The target was an AraC effector-binding domain-containing protein from Bacillaceae, possibly a single domain of it: MTPELIQLKTKKLIGKSMQMSLNDDHTVELWRSFMPKLKTIKDRIDDNLYNMKVFEEKLDPARFTPDTLFHKWAAVEVREFDEKQNELEPIILNGGLYAMFYHHGPASEFHKTLQSFYEEWLPASDYLIDEREHFERFTKEYDPLDPNAVEEVWIPVKKK

The starting design was a 64-residue minibinder: MSQRFLFIYLILLALPEKSFLALAFNADPDMSEEEFQEKVKKMKKEMRELTKKVMKKIKEELEQ

Co-folded model of the target and the binder:
């Protein structure tokens, strides 16, 4: 695997968020509540959907447990924020350096792709994980059960 | 050792969300809300058990 190193521009996102943990995941509820709102968003830049994790505190193994809380966002990019966002909330996706790679295959194999990045590529690289947003990007046609599915994985990095 | 622990945590975060996204995006349109919520409840239970098993294994490695 060879990630692309991309200088991401800061993005304006609009969506819904839910606080959750590894032990108390609300991803289904989040995406079911967000998907009907897509057609109400008039100023989308493209058809991409963002599944984004925002950690309020540093990811420190000494403090992390499966009950540690984070915010997950289901969102899309817009050109400008609108005052009437119909129960949708604005958030800034901070720009900076990202390692971007693809997962090819069904979601059941996604952990193998992540292991390749975290355990093989990253340790051998000149980079460390940075304290910014982690996200995956896909379109509405994404099917996590399809053996030919493709999704983008975006991990924030910084030089050692 | 702390870096390895962080990587396992980040991998664990990804496992349940992909299963939940599959359920959210590919729900049978003929399925009742009650059937859907039962599938969600079952999947959440299975993922909590997996997380518990993985975390126990990691704790045992750290205590060697």
């Amino acid at each position: 695997m060879t990630p692309e190193l991309i200088q991401l521009k800061t993005k304006k996102l609009i969506g819904k968020s839910m606080q959750m943990s590894l032990n108390d995941d609300h991803t289904v509820e989040l995406w079911r509540s967000f998907m009907p709102k897509l057609k109400t968003i008039k100023d989308r830049i493209d058809d991409n959907l963002y599944n984004m994790k925002v950690f309020e505190e540093k990811l420190d193994p000494a403090r992390f447990t499966p009950d540690t809380l984070f915010h997950k966002w289901a969102a899309v990019e817009v050109r400008e924020f609108d005052e009437k966002q119909n129960e949708l909330e604005p958030i800034i996706l901070n720009g900076g350096l990202y390692a971007m790679f693809y997962h090819h295959g069904p979601a059941s194999e996604f952990h193998k792709t992540l292991q390749s990045f975290y355990e093989e590529w990253l340790p051998a690289s000149d980079y460390l994980i940075d304290e910014r947003e982690h996200f995956e990007r896909f379109t509405k046609e994404y099917d996590p059960l399809d053996p030919n599915a493709v999704e983008e994985v975006w991990i924030p990095v910084k030089k050692k | 050792m702390s870096q390895r622990f962080l990587f396992i945590y980040l991998i664990l975060l990804a496992l349940p969300e992909k299963s939940f996204l599959a359920l959210a995006f590919n729900a049978d349109p003929d399925m009742s809300e009650e059937e859907f919520q039962e599938k969600v409840k079952k999947m959440k239970k299975e993922m909590r058990e997996l997380t518990k098993k993985v975390m126990k294994k990691i704790k045992e490695e750290l205590e060697q």

The binder's first helix lay along a largely hydrophobic site that included target Leu22, Trp31, Phe110, Tyr118 and Phe138, with a charged cluster formed by Lys53, Lys72, Glu136 and Glu151. Its second helix reached target Asn23, Glu29, Arg32 and Pro66.

All structures and binding outcomes here were computational predictions, and none was measured experimentally. Each design mutated the incumbent, the best binder up to that point, and was compared with it.

## Design 1: Thr51→Ser

Thr51, in the binder's second helix, rested against target Leu22 and Pro66. Serine was predicted to be neutral, so the start remained the incumbent. It gave up Pro66 but hydrogen-bonded to target Asn23, perhaps an even trade.

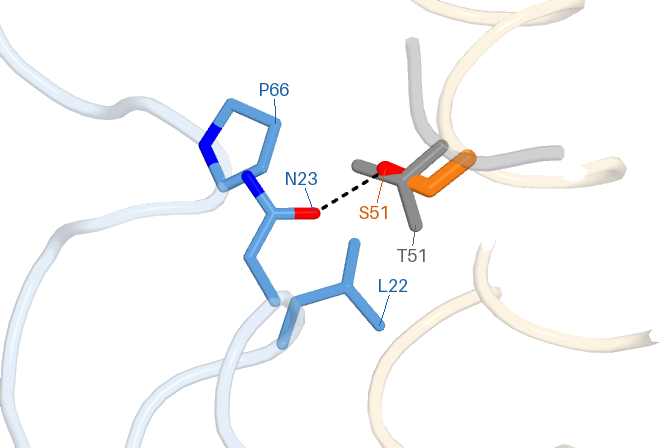
Thr51→Ser, with the old side chain in gray, the new one in orange, and target Leu22, Asn23 and Pro66 in blue. Here and below, any dashes link polar atoms that lie close in one sampled model; only those that persist from model to model count as bonds in the text.

## Design 2: Tyr9→Glu/Leu21→Val

In the first helix, Tyr9 touched target Phe64, and Leu21 met target Thr27, Trp31 and Phe138. The pair was inferior by the score and was dropped. Val21 kept those partners, but Glu9 lay near target Glu119 and the binder shifted. Charge repulsion or reduced hydrophobic bulk could have been responsible.

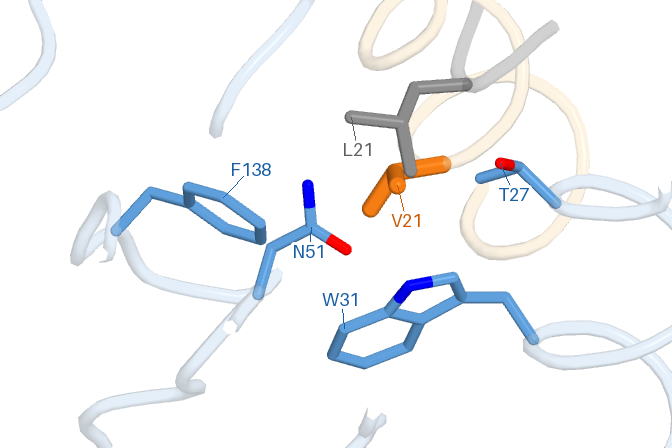
Leu21→Val beside target Thr27, Trp31, Asn51 and Phe138.

## Design 3: Ala14→Gly/Met55→Glu

Ala14 in the first helix contacted target Phe110, while Met55 in the second contacted target Pro66. Predicted to be strongly beneficial, the pair became part of the incumbent. Gly14 only grazed target Phe110 and Leu114, Glu55 stayed against Pro66, and binder Tyr9 now reached that proline too. Removing a methyl group may have let the helix settle better, though neither mutation was tested alone.

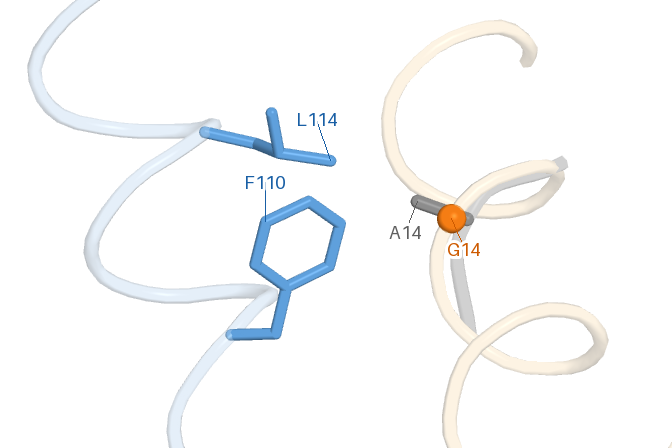
Ala14→Gly beside target Phe110 and Leu114.

## Design 4: Ala27→Pro/Met47→Phe

Neither Ala27 in the binder's loop nor Met47 in its second helix had a stable target contact. This design was superior by the score and took over as incumbent. The new residues also lacked stable contacts, although binder Ala24 gained target Trp31. The contacts explained little; a stiffer loop or better internal packing was possible.

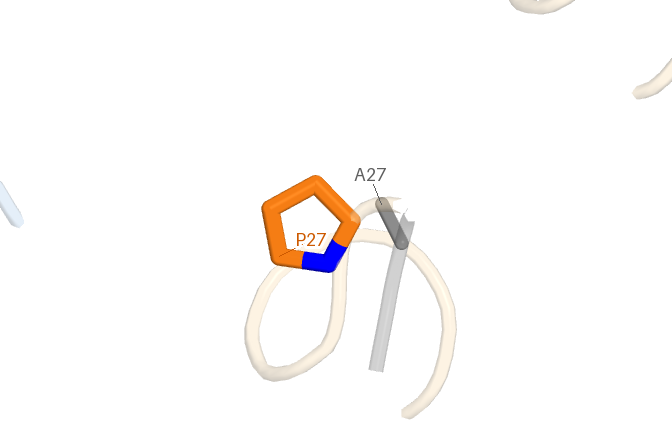
Ala27→Pro, with no target residue near enough to draw.

## Design 5: Asp30→Ser

Asp30, also in the binder's loop, made no lasting contact with the target. The score was essentially unchanged and the incumbent stayed. Serine likewise found no partner, which probably explained the indifference.

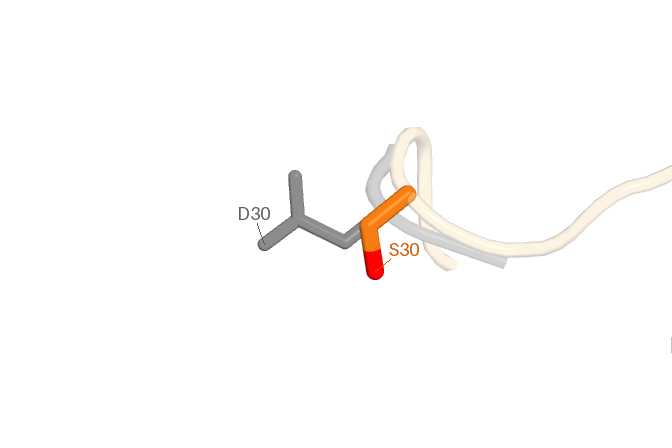
Asp30→Ser, with no target residue in drawing range.

## Design 6: Phe25→Val/Lys44→Glu

Phe25 ended the first helix against target Trp31, Met35, Leu49 and Phe138. Lys44, in the second, hydrogen-bonded to the backbone of target Asp25 and formed a salt bridge with target Glu29. The combination was predicted to be strongly deleterious and was discarded. Val25 touched target Trp31, Met35 and Lys140 but lost the other two partners, and Glu44 held nothing steadily. Both the lost aromatic packing and the charge reversal plausibly contributed.

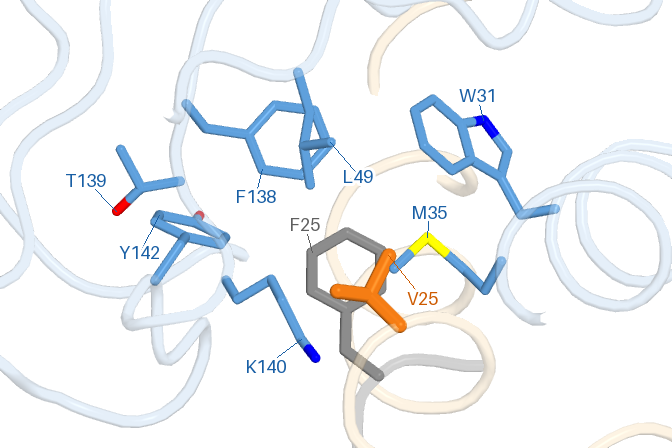
Phe25→Val among target Trp31, Met35, Leu49, Phe138 and Lys140.

## Design 7: Phe7→Tyr/Glu17→Leu

On the first helix, Phe7 lay against target Tyr118, Leu122 and Ile129. Glu17 hydrogen-bonded to target Asn51 and paired with target Lys53 and Lys72, close to the like-charged Glu136. The design scored level with the incumbent, which was retained. Tyr7 kept the same neighbours, while Leu17 packed against target Asn51, Glu136 and Phe138. New packing and relief from repulsion may have offset the lost salt bridges.

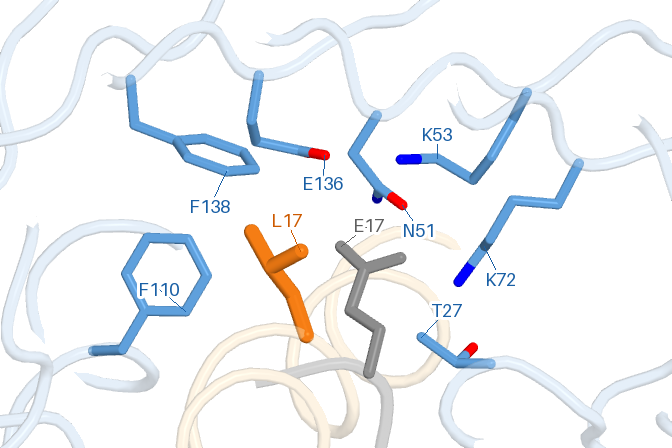
Glu17→Leu among target Asn51, Lys53, Lys72, Glu136 and Phe138.

## Design 8: Leu15→Met/Glu17→Asp

Midway along the first helix, Leu15 touched target His111 and Glu17 bridged target Lys53 and Lys72. These mutations were predicted to be neutral and were not kept. Met15 retained its histidine contact and Asp17 both salt bridges, suggesting that the chemistry was preserved. Asp17 also added a hydrogen bond to target Thr27 but approached the negative charge of target Asp25.

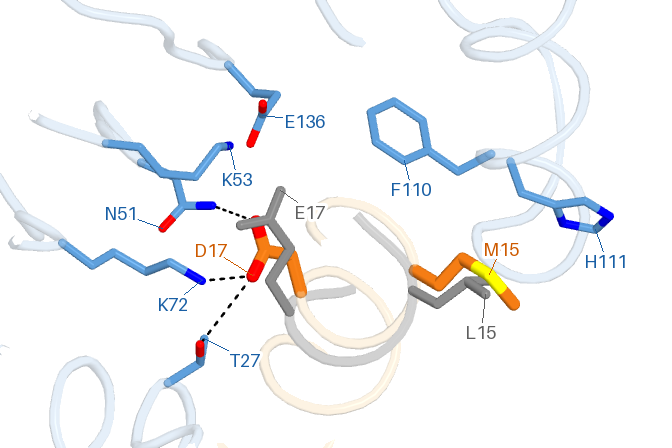
Leu15→Met/Glu17→Asp with target Thr27, Asn51, Lys53, Lys72 and His111.

## Design 9: Phe20→Asp

Phe20 of the first helix covered target Asp25, Thr27 and Val28. By the score, aspartate was far inferior, and phenylalanine stayed. Asp20 packed only against Val28 and put a negative charge beside Asp25, so it probably both removed buried surface and introduced repulsion.

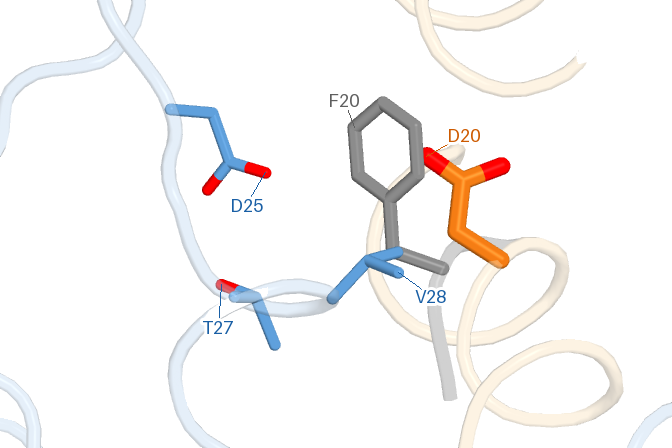
Phe20→Asp beside target Asp25, Thr27 and Val28.

## Design 10: Leu10→Lys

Leu10 sat in the first helix against target Tyr118. Lysine was rejected, being predicted to be strongly deleterious. It left that tyrosine and merely brushed target Phe64, while binder Leu6 and Phe7 lost target Leu59 and Ile129, respectively. A charge was probably poorly accommodated in these hydrophobic surroundings.

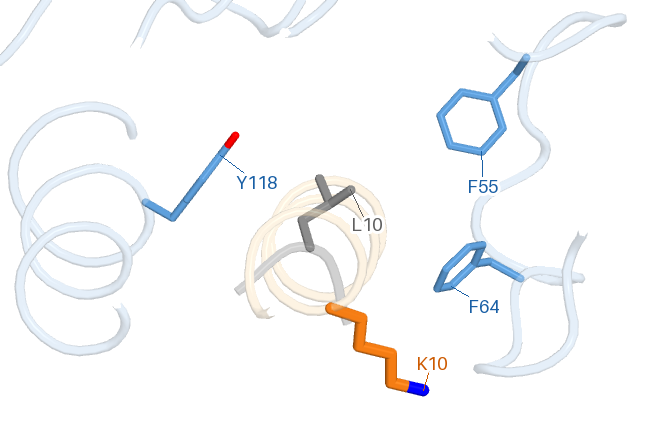
Leu10→Lys with target Phe55, Phe64 and Tyr118.

## Design 11: Glu33→Gln

Glu33, early in the second helix, formed a salt bridge with target Arg32. Glutamine was superior by the score and was carried forward. It scarcely reached the arginine, but binder Phe25 gained target Pro144 and binder Asn26 gained target Leu145. The salt bridge may have been worth less than this adjusted packing.

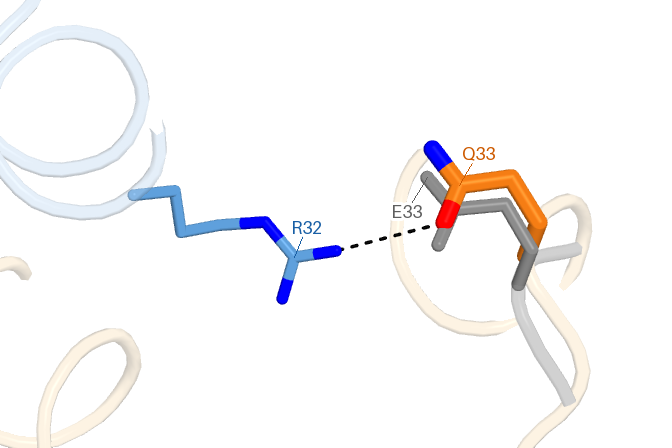
Glu33→Gln beside target Arg32.

## Design 12: Leu12→Val

Leu12 in the first helix leaned on target Leu22. Shortening it was predicted to be deleterious, and the incumbent stood. Val12 hardly reached Leu22, and binder Pro16 lost that contact. Valine's shorter reach and lower helix propensity were both plausible causes.

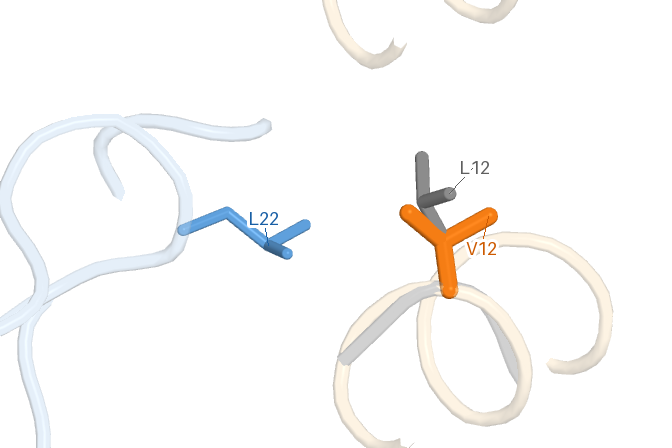
Leu12→Val beside target Leu22.

## Design 13: Pro16→Ile

Pro16, within the first helix, contacted target Leu22 and Asp25. Isoleucine was predicted to be beneficial, giving a new incumbent. Ile16 kept only Asp25, while binder Glu17 gained packing against target Lys53 and lost its hydrogen bond to target Asn51. The benefit may have come from the backbone, since proline cannot donate a helical hydrogen bond.

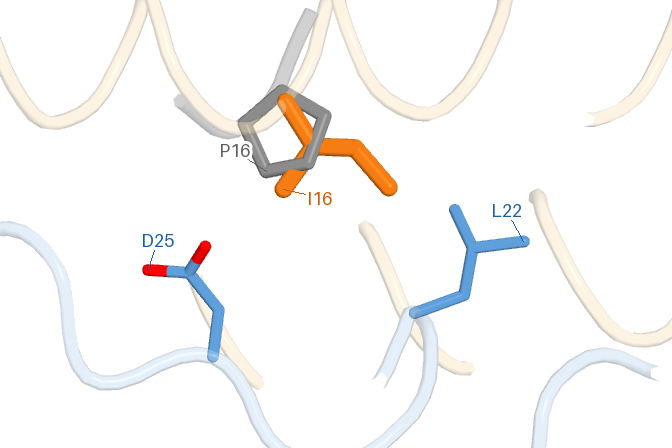
Pro16→Ile beside target Leu22 and Asp25.

## Design 14: Thr51→Leu

In the incumbent, Thr51 touched only target Pro66. Leucine made no appreciable difference to the score and was not adopted. It added target Leu22 and Asn23, but binder Leu12 lost Leu22, so packing may simply have been redistributed.

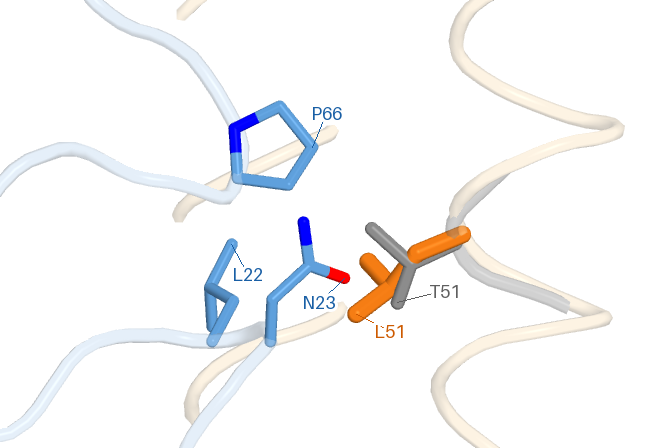
Thr51→Leu with target Leu22, Asn23 and Pro66.

## Design 15: Met31→Glu/Glu55→Ala

Binder Met31, in the loop, had no stable target partner, and Glu55 rested on target Pro66. The pair was predicted to be neutral, leaving the incumbent in place. Glu31 remained unengaged and Ala55 still touched the proline, suggesting that position 55 did not need a charge.

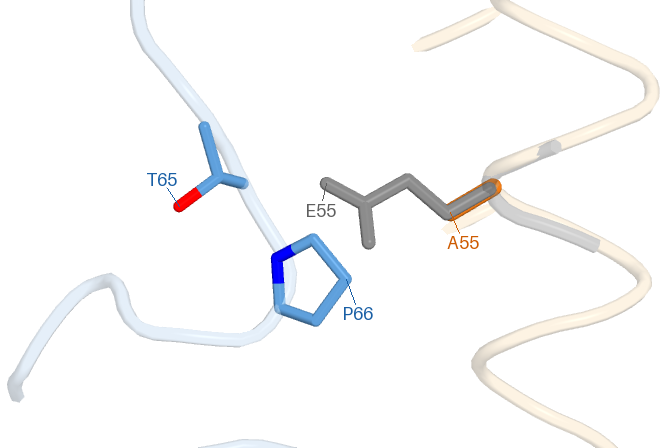
Glu55→Ala beside target Thr65 and Pro66.

## Design 16: Lys18→Leu/Thr51→Arg

Lys18 of the first helix ran past target Ala107 and Phe110 to form salt bridges with Glu136 and Glu151; binder Thr51 touched target Pro66. Inferior by the score, this design was set aside. Leu18 still packed but could not pair with the glutamates, while Arg51 added target Leu22 and a hydrogen bond to target Asn23. Since position 51 had tolerated other residues, the lost salt bridges were the likelier cause, though arginine was not tested alone.

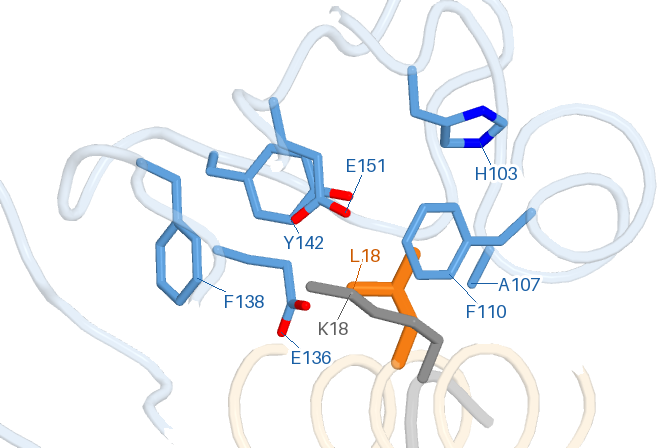
Lys18→Leu among target Ala107, Phe110, Glu136, Tyr142 and Glu151.

## Design 17: Phe7→Tyr/Tyr9→Leu

Binder Phe7 met target Tyr118, Leu122 and Ile129, and binder Tyr9 met target Leu22, Phe64 and Pro66. The predicted effect was neutral and the incumbent held. Tyr7 kept its partners, and Leu9 contacted target Phe64, Thr65 and Pro66. Both apparently preserved enough hydrophobic packing.

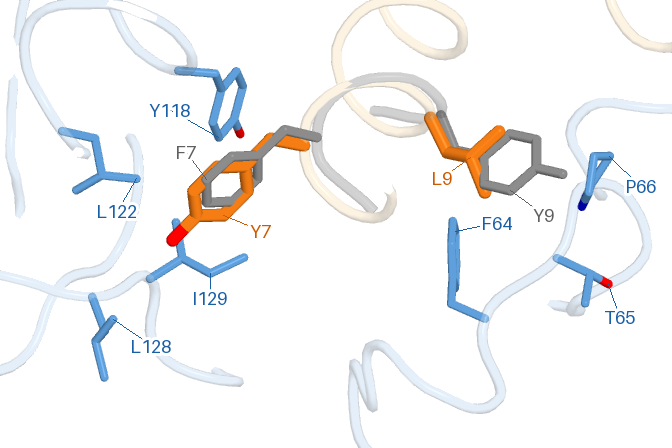
Phe7→Tyr/Tyr9→Leu with target Phe64, Thr65, Pro66, Tyr118, Leu122 and Ile129.

## The best design and what the predictions favored

Design 13 was the best overall, far superior to the start by the score. It carried Ala14→Gly/Pro16→Ile/Ala27→Pro/Glu33→Gln/Met47→Phe/Met55→Glu.

Its sequence was: MSQRFLFIYLILLGLIEKSFLALAFNPDPDMSQEEFQEKVKKMKKEFRELTKKVEKKIKEELEQ

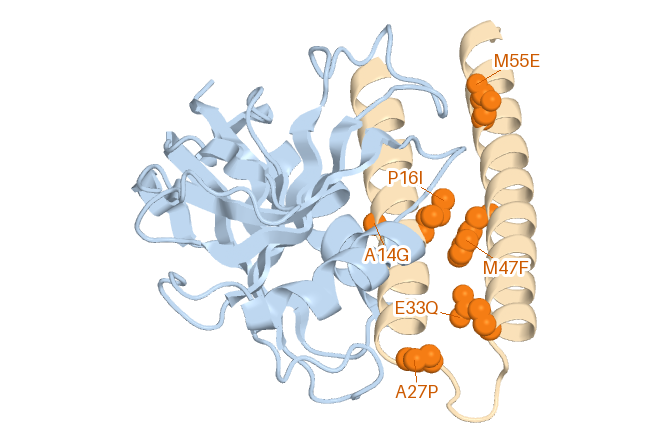
The final complex, with the target in pale blue, the binder in pale orange, and side chains that differ from the start as orange spheres.

The predictions favored a largely hydrophobic first helix carrying the interface: an aromatic at position 7 and leucine at 10 against target Tyr118, leucine at 12 against target Leu22, and phenylalanine at 20 over target Asp25, Thr27 and Val28. They preferred isoleucine to proline at 16 and glutamine to glutamate at 33. Paired mutations gave less certain support to binder Gly14, Leu21, Phe25, Pro27 and Phe47, a hydrophobic residue at 9, and lysines at 18 and 44 facing target glutamates. Binder positions 17, 30, 51 and 55 were comparatively tolerant.

The changes to avoid, by these predictions, were lysine at 10, an acid at 20 and a shortened side chain at 12, and probably also acids at 9 or 44 and loss of the ring at 25.